# Side-chain changes in a minibinder against a Burkholderiaceae protein

The target is the carboxypeptidase regulatory-like domain-containing protein from Burkholderiaceae.

Target sequence: MQYLRNVSRFAVAAALAAGLAAGATGAYAQSDGLPAARQQGDVTFVSGGVGQDESTAFQRNEPKWPLALRFTGKGGEFLADVHVRIVDGKGAEVLKTDARGPYMLVKVPPGRYTVQASYQGSDESRAVTVGAKGGAKAAFQWSAQ

Starting binder sequence: QDFSFESKKYIEKFVKSPLNAALKMLKAGYSLDKVLRKIREYFGKFKQAFRYFKRELKKILKQ

Predicted structure:
């Protein structure tokens, strides 16, 4: 058995298959590879991107969503637990949530929004325009050092 | 440094497998340094999650 000496990110994933719990894993709603969508008021969003496969799924889906957010630290490291608040053009809060990972996808109507993001007490703000075609992006990078 | 309750629950899901793999490698005689180098590749740019993983592994090993 040689797999213990050559543990890699792929070999680590193989260790998950040790159990025989196949009967407990029914239908999956992960055809796009994203975590389950969540709802807050009228806003649908997805938050995650921890792990290589999930991060790739977010990147693949960003063009399909009205608004995509990305959170990185110094040197481009991926962050979780960023506090997010989105305000529309009338000043109404449409979403307030904590990001579970470095990516968030948000379904909002076309319009102008202010995205406020806070990481470890350091606040950043971006104005973004969401069009009818989707694919709007806002990237936040903290140099908290 | 500490995650919110909801973020912690989500990240814990993704570190379970690397923790199990690390413990198996240690039991097989690999050094901690070797284990951490191999597991680091899994996390890539996710340095925050890797730091969380290391903290949890060290808690287990101090018991």
């Amino acid at each position: 058995m040689q797999y213990l000496r050559n543990v890699s990110r792929f070999a680590v994933a193989a260790a998950l298959a040790a159990g025989l719990a196949a009967g407990a894993t029914g239908a999956y709603a992960q055809s796009d590879g994203l975590p389950a969508a969540r709802q807050q008021g009228d806003v649908t969003f997805v938050s995650g991107g921890v792990g290589q496969d999930e991060s790739t799924a977010f990147q693949r889906n960003e063009p399909k969503w009205p608004l995509a957010l990305r959170f990185t630290g110094k040197g481009g490291e991926f962050l979780a637990d960023v506090h997010v608040r989105i305000v529309d053009g009338k000043g109404a809060e449409v979403l307030k949530t904590d990001a579970r990972g470095p990516y968030m996808l948000v379904k909002v109507p076309p319009g102008r929004y202010t995205v406020q993001a806070s990481y470890q007490g350091s606040d950043e703000s971006r104005a973004v325009t969401v069009g009818a075609k989707g694919g709007a992006k806002a990237a936040f990078q903290w140099s908290a050092q | 440094q500490d995650f919110s309750f909801e973020s912690k629950k989500y990240i814990e899901k993704f570190v379970k497998s690397p923790l199990n793999a690390a413990l198996k490698m240690l039991k097989a005689g690999y050094s901690l340094d070797k284990v951490l180098r191999k597991i680091r590749e899994y996390f890539g740019k996710f340095k925050q999650a890797f730091r969380y993983f290391k903290r949890e592994l060290k808690k287990i090993l101090k018991q």

All structures and binding outcomes here are computed predictions, not measurements.

## 1. Ser4Tyr

The starting design is the first template and has no reliable docked position, so its loop residue Ser4 has no assignable contacts. The predicted effect of Ser4Tyr on binding is unfavorable. The candidate's placement is also uncertain, leaving the loss unexplained.

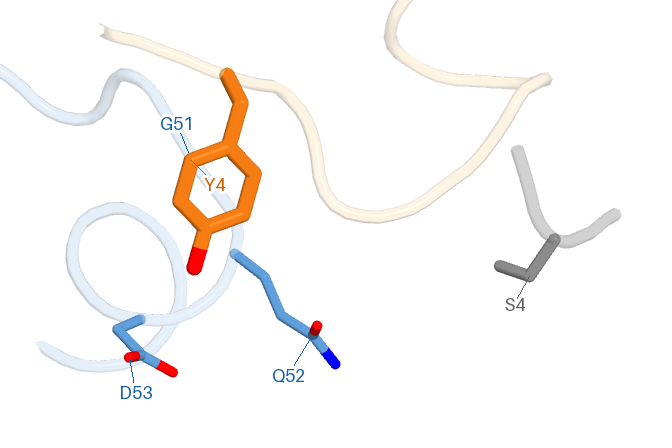
Ser4Tyr near target Gly51, Gln52 and Asp53, with the old binder overlaid on the new pose (old side chain gray, new orange, target residues blue). In every panel, a dashed line is a polar contact in that particular model; the text goes by what most predictions agree on, which may be fewer bonds.

## 2. Phe3Ala and Phe14Ile

This candidate removes two aromatic rings with no known partners, through Phe3Ala in the opening loop and Phe14Ile in helix 1. Relative to the template, modelled binding deteriorates. No dependable pose emerges, and neither change can be blamed individually.

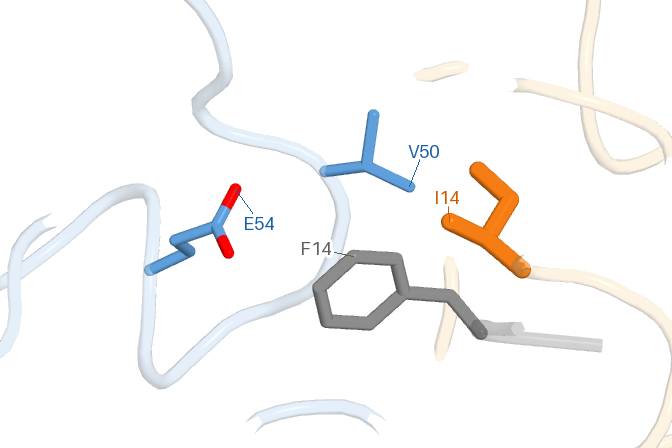
Phe14Ile with target Val50 and Glu54.

## 3. Tyr30Phe

Tyr30Phe removes the hydroxyl from a binder loop residue whose contacts are undetermined. The change lowers predicted affinity. The hydroxyl may be useful, but the docking remains too uncertain to show how.

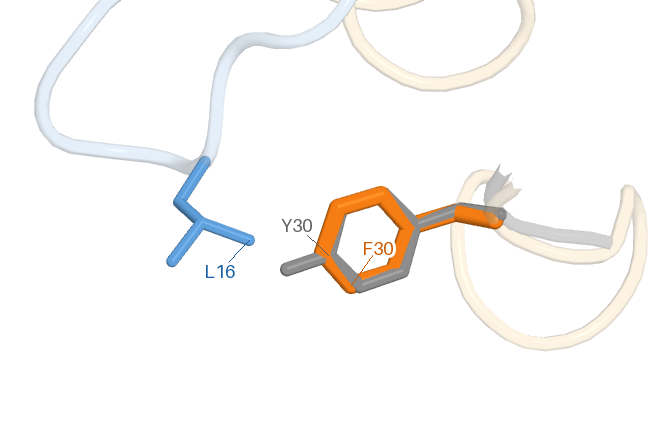
Tyr30Phe near target Leu16, with the old binder overlaid on the new pose.

## 4. Tyr10Asn

Binder Tyr10 lies in helix 1, with no established target partner. When Tyr10Asn is introduced, computed binding is impaired. A small amide offers less packing surface than a ring, although no trustworthy pose supports that explanation.

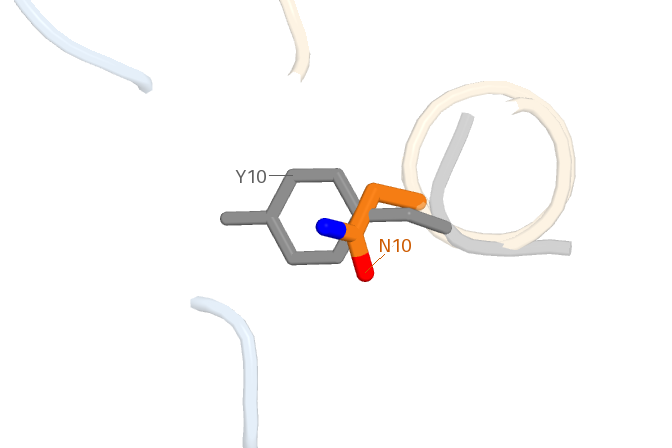
Tyr10Asn, with the old binder overlaid on the new pose and no target residue near enough to draw.

## 5. Phe46Arg

Phe46Arg puts a positive charge in the loop between binder helices 2 and 3, where the ring's contacts are unresolved. Predicted affinity goes down. The candidate also lacks a credible placement, so contacts offer no explanation.

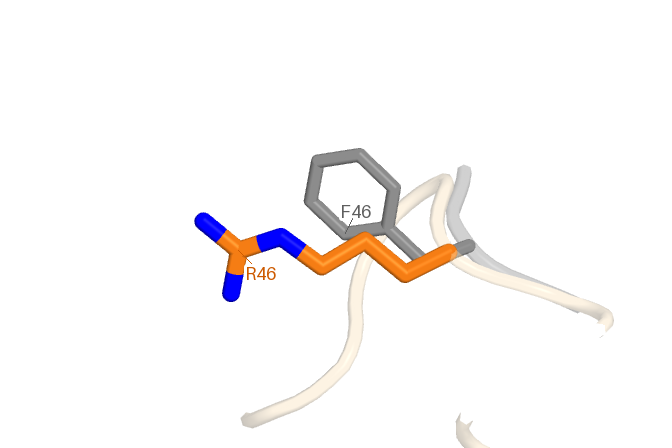
Phe46Arg, with the old binder overlaid on the new pose and no target residue within drawing range.

## 6. Phe3Ala and Phe14Leu

The loop change Phe3Ala is now paired with Phe14Leu in helix 1, again at positions without defined contacts. Given both changes, the candidate is expected to fall short of the template in binding. Its pose is unsettled, and the cost could come from losing either ring or both.

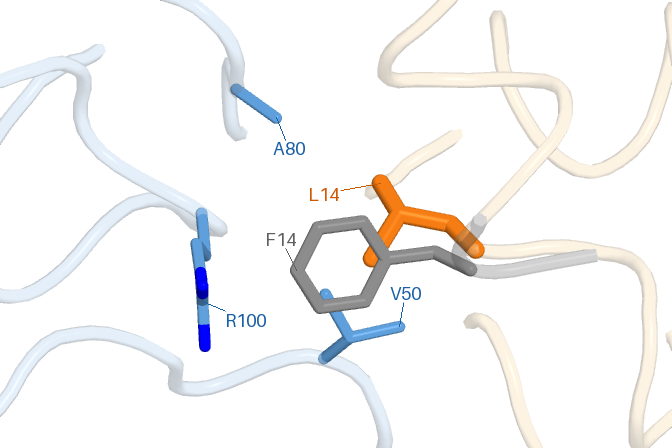
Phe14Leu near target Val50, Ala80 and Arg100, with the old binder overlaid on the new pose.

## 7. Phe46His

Phe46His gives the binder loop a smaller, more polar ring at a position whose partners remain unknown. The computed effect on binding is unfavorable. Lost hydrophobicity is a possible cause, but the complex is too poorly defined to tell.

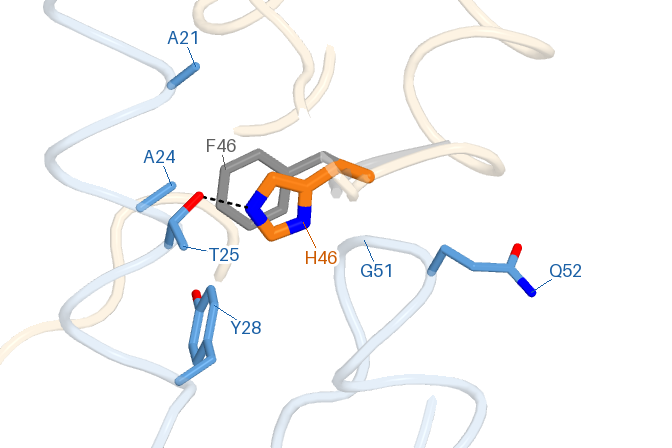
Phe46His near target Ala21, Ala24, Thr25, Tyr28, Gly51 and Gln52, with the old binder overlaid on the new pose.

## 8. Phe46Leu

Phe46Leu keeps the same loop position hydrophobic while removing its ring. Against the template, predicted binding weakens. Docking is again ambiguous, though the result suggests that hydrophobicity alone is insufficient here.

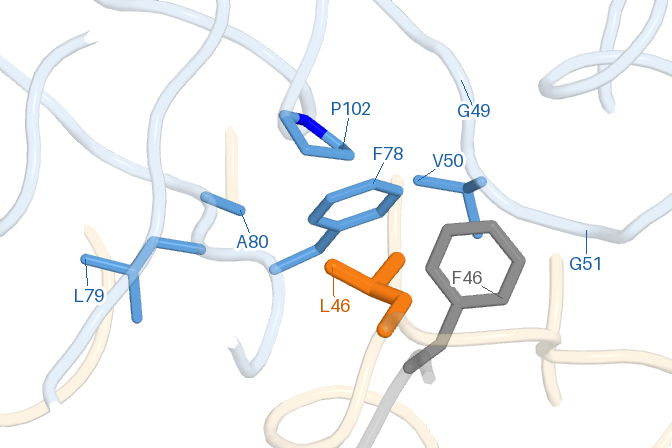
Phe46Leu with target Gly49, Val50, Gly51, Phe78, Leu79, Ala80 and Pro102.

## 9. Phe46Tyr

Phe46Tyr retains that loop's ring and adds a hydroxyl. This lowers modelled affinity, and the pose stays unreliable. Since Arg, His, Leu and Tyr all do worse, the position appears to prefer a fully nonpolar aromatic side chain.

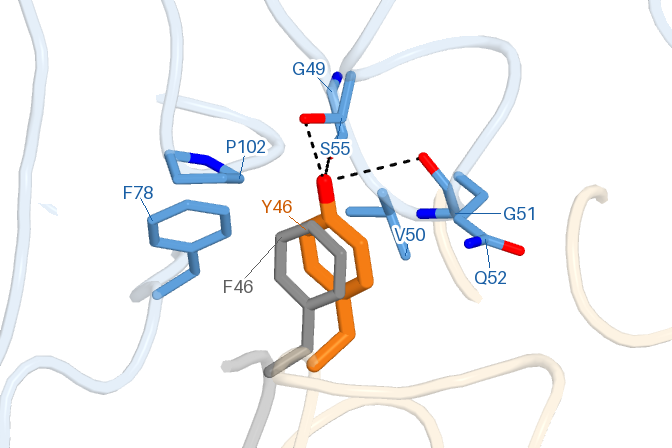
Phe46Tyr with target Gly49, Val50, Gly51, Gln52, Ser55, Phe78 and Pro102.

## 10. Glu6Asp

Binder Glu6, in helix 1, has no assignable contacts, and Glu6Asp shortens it by one methylene. With this change, predicted binding improves greatly, and the candidate becomes the template.

The binder now takes a defined pose in which Asp6 forms a salt bridge with target Arg100. Because the charge is unchanged, the benefit probably comes from geometry: a shorter, less flexible side chain may hold the carboxylate where the arginine can meet it.

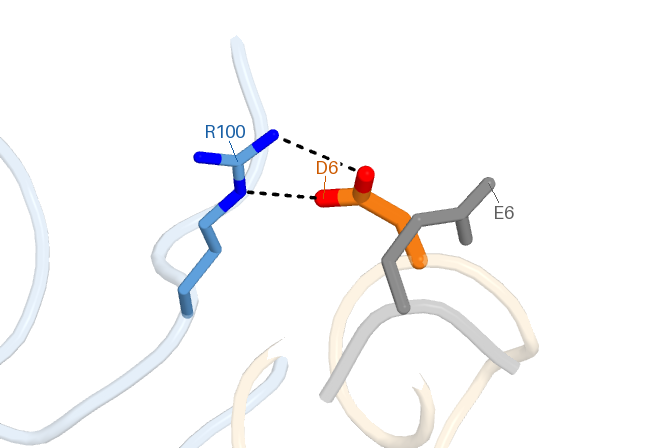
Glu6Asp with target Arg100.

## 11. Phe14Glu

In the template, Phe14 of helix 1 rests against target Val50 and Glu54. With Phe14Glu, predicted affinity goes up, and the change is carried forward.

Glu14 keeps the Val50 contact but brings a negative charge close to target Glu54, normally a penalty. Elsewhere, binder Asp6 gains a salt bridge with target Arg38, while binder Phe46 and Gln48 gain packing against target Gly49 and Leu79, respectively. These gains may outweigh the repulsion, since the local contacts do not explain the improvement.

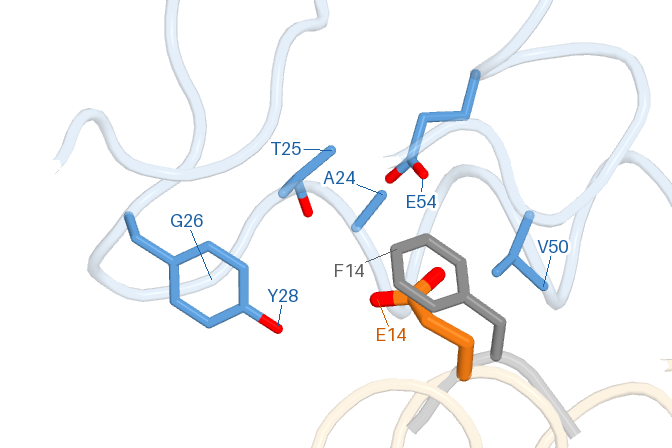
Phe14Glu with target Ala24, Thr25, Gly26, Tyr28, Val50 and Glu54.

## 12. Lys45Phe

Binder loop residue Lys45 lies against target Phe78, and their backbones share a hydrogen bond. Given Lys45Phe, the candidate is expected to bind far less well than the template. It no longer docks reliably. Although a backbone bond needs no particular side chain, a bulky ring may disturb the loop shape that presents it.

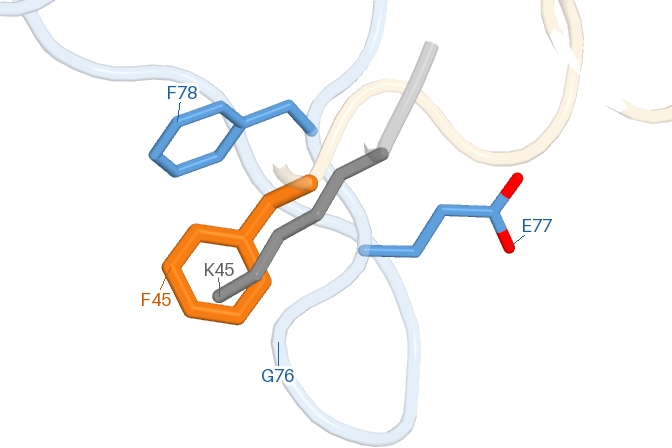
Lys45Phe with target Gly76, Glu77 and Phe78.

## 13. Lys47Thr

Lys47, in binder helix 3, only grazes target Glu77. The predicted effect of Lys47Thr is strongly unfavorable, and the pose becomes uncertain. So light a contact hardly explains the loss. Lysine may supply longer-range attraction to the acid, or the β-branched threonine may distort the start of the helix.

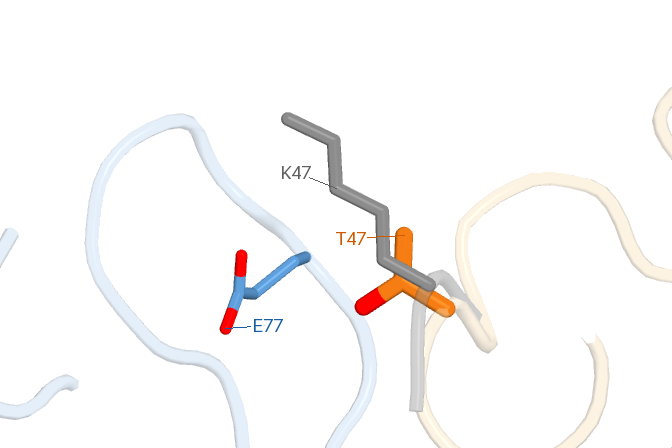
Lys47Thr with target Glu77.

## 14. Tyr42His

Tyr42, in binder helix 2, contacts target Leu20 and Gly51 and makes a backbone-to-backbone hydrogen bond with target Gln52. With Tyr42His, modelled binding deteriorates sharply. No dependable pose remains. The smaller, more polar ring probably covers the leucine less well, which could also loosen the backbone pairing.

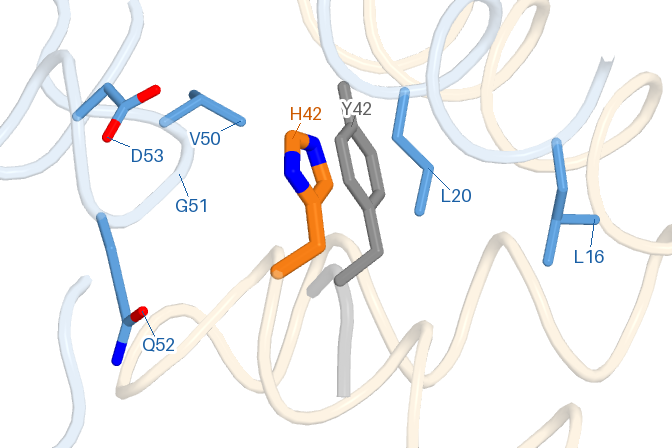
Tyr42His with target Leu16, Leu20, Val50, Gly51, Gln52 and Asp53.

## 15. Ser17Trp

Ser17, in binder helix 1, makes marginal contact with target Leu20. Ser17Trp greatly lowers predicted affinity. The tryptophan reaches target Gly19, Leu20 and Gly23, so the candidate does worse despite touching more residues here. Its bulk may keep the rest of the binder from seating closely, though the contacts do not establish this.

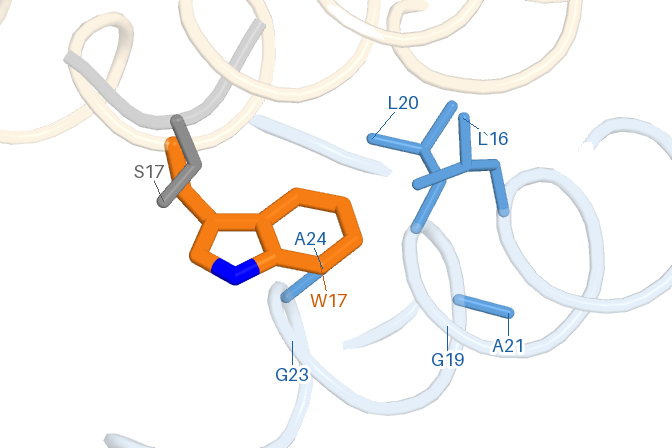
Ser17Trp with target Leu16, Gly19, Leu20, Ala21, Gly23 and Ala24.

## 16. Tyr30Asn

In the current template, loop residue Tyr30 sits against target Val12. When Tyr30Asn is introduced, computed binding is severely impaired. Asn30 keeps no consistent contact with the target, and the binder shifts position. Together with the earlier Tyr30Phe result, this suggests that both the ring and its hydroxyl contribute.

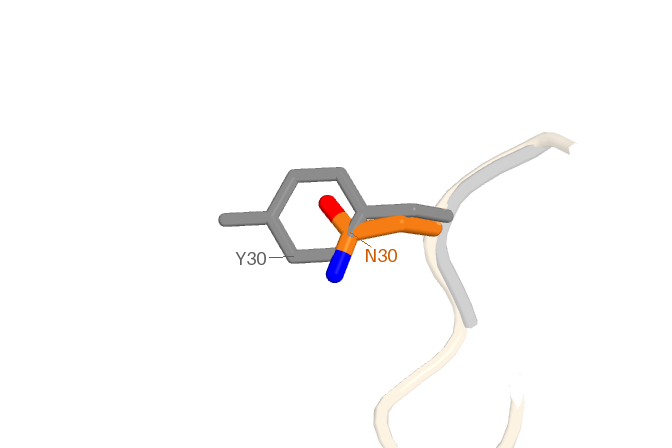
Tyr30Asn, with the old binder overlaid on the new pose and no target residue close enough to show.

## 17. Ser7Thr and Glu14Lys

This candidate combines Ser7Thr and Glu14Lys in helix 1. Binder Ser7 hydrogen-bonds to target Asp81 and the backbone of target Ala99, while binder Glu14 touches target Val50 near Glu54. Predicted affinity rises, and both changes enter the template.

Thr7 keeps the Asp81 bond, loses the one to Ala99, and packs against target Asp81 and Arg100. Lys14 retains the Val50 contact and forms a salt bridge with Glu54, and binder Ala21 gains contact with target Leu16. Turning repulsion into attraction plausibly helps, as may threonine's extra methyl group, but neither change is tested alone.

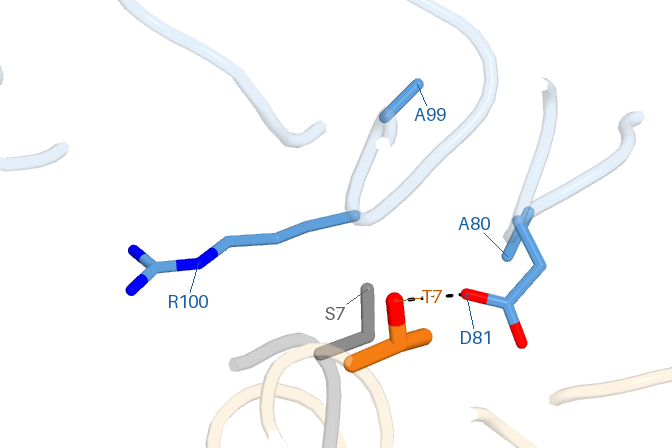
Ser7Thr with target Ala80, Asp81, Ala99 and Arg100.

## 18. Phe43Asn

Phe43, in binder helix 2, presses against target Val50. Given Phe43Asn, the candidate is expected to fall far short of the template in binding. Its placement becomes unreliable, probably because a small polar amide cannot replace the ring's hydrophobic cover over the valine.

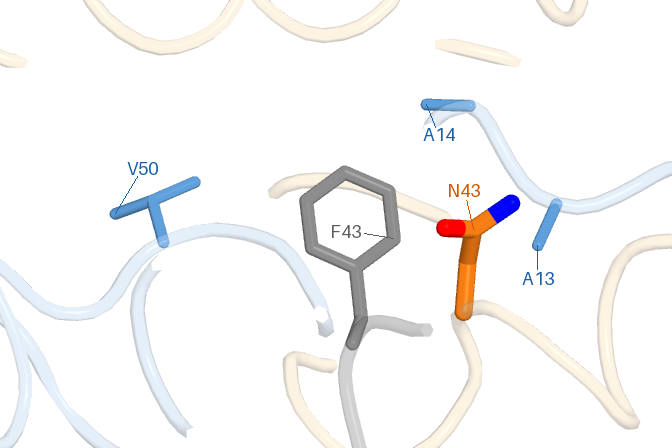
Phe43Asn with target Ala13, Ala14 and Val50.

## The best design and what the target favors

Candidate 17 is the best design overall. It carries Glu6Asp, Ser7Thr and Phe14Lys (by way of Glu14), has a confidently modelled interface, and is predicted to bind far better than the starting design.

Final binder sequence: QDFSFDTKKYIEKKVKSPLNAALKMLKAGYSLDKVLRKIREYFGKFKQAFRYFKRELKKILKQ

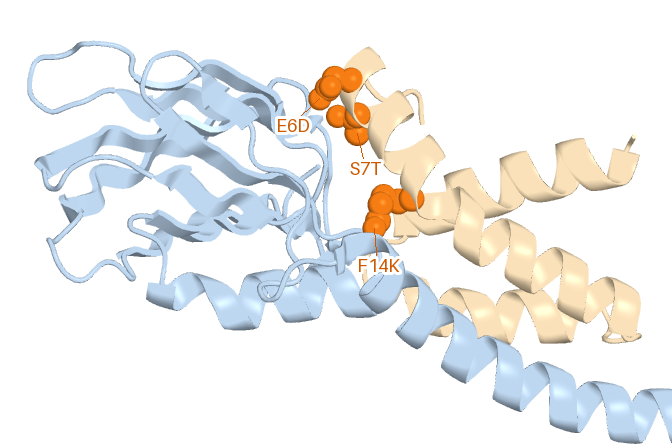
The whole final complex, with the target pale blue, the binder pale orange and side chains that differ from the start as orange spheres.

Along binder helix 1, the predictions favor polar side chains matched to the target in charge and length. The short acid Asp6 gives the only large single gain and ends up paired with target Arg38 and Arg100. Thr7 and Lys14, supported as a pair, offer a hydroxyl to target Asp81 and a positive charge to target Glu54.

They also favor keeping the aromatic residues that carry the packing. Binder Tyr10, Phe43 and Phe46 gather around target Val50, with Phe46 extending to target Phe78, Leu79, Ala80 and Pro102. Binder Tyr42 covers target Leu20 and hydrogen-bonds to Gln52 and Asp53. Binder Tyr30 rests on target Val12 and bonds to the backbone of Arg9 and Phe10, consistent with a need for both ring and hydroxyl. Lysines are preferred over the replacements tried at binder positions 45 and 47, beside target Phe78 and Glu77.

The predictions argue against shrinking these aromatic residues or altering their polarity, placing threonine at binder position 47, and adding bulky rings at binder positions 4, 17 or 45.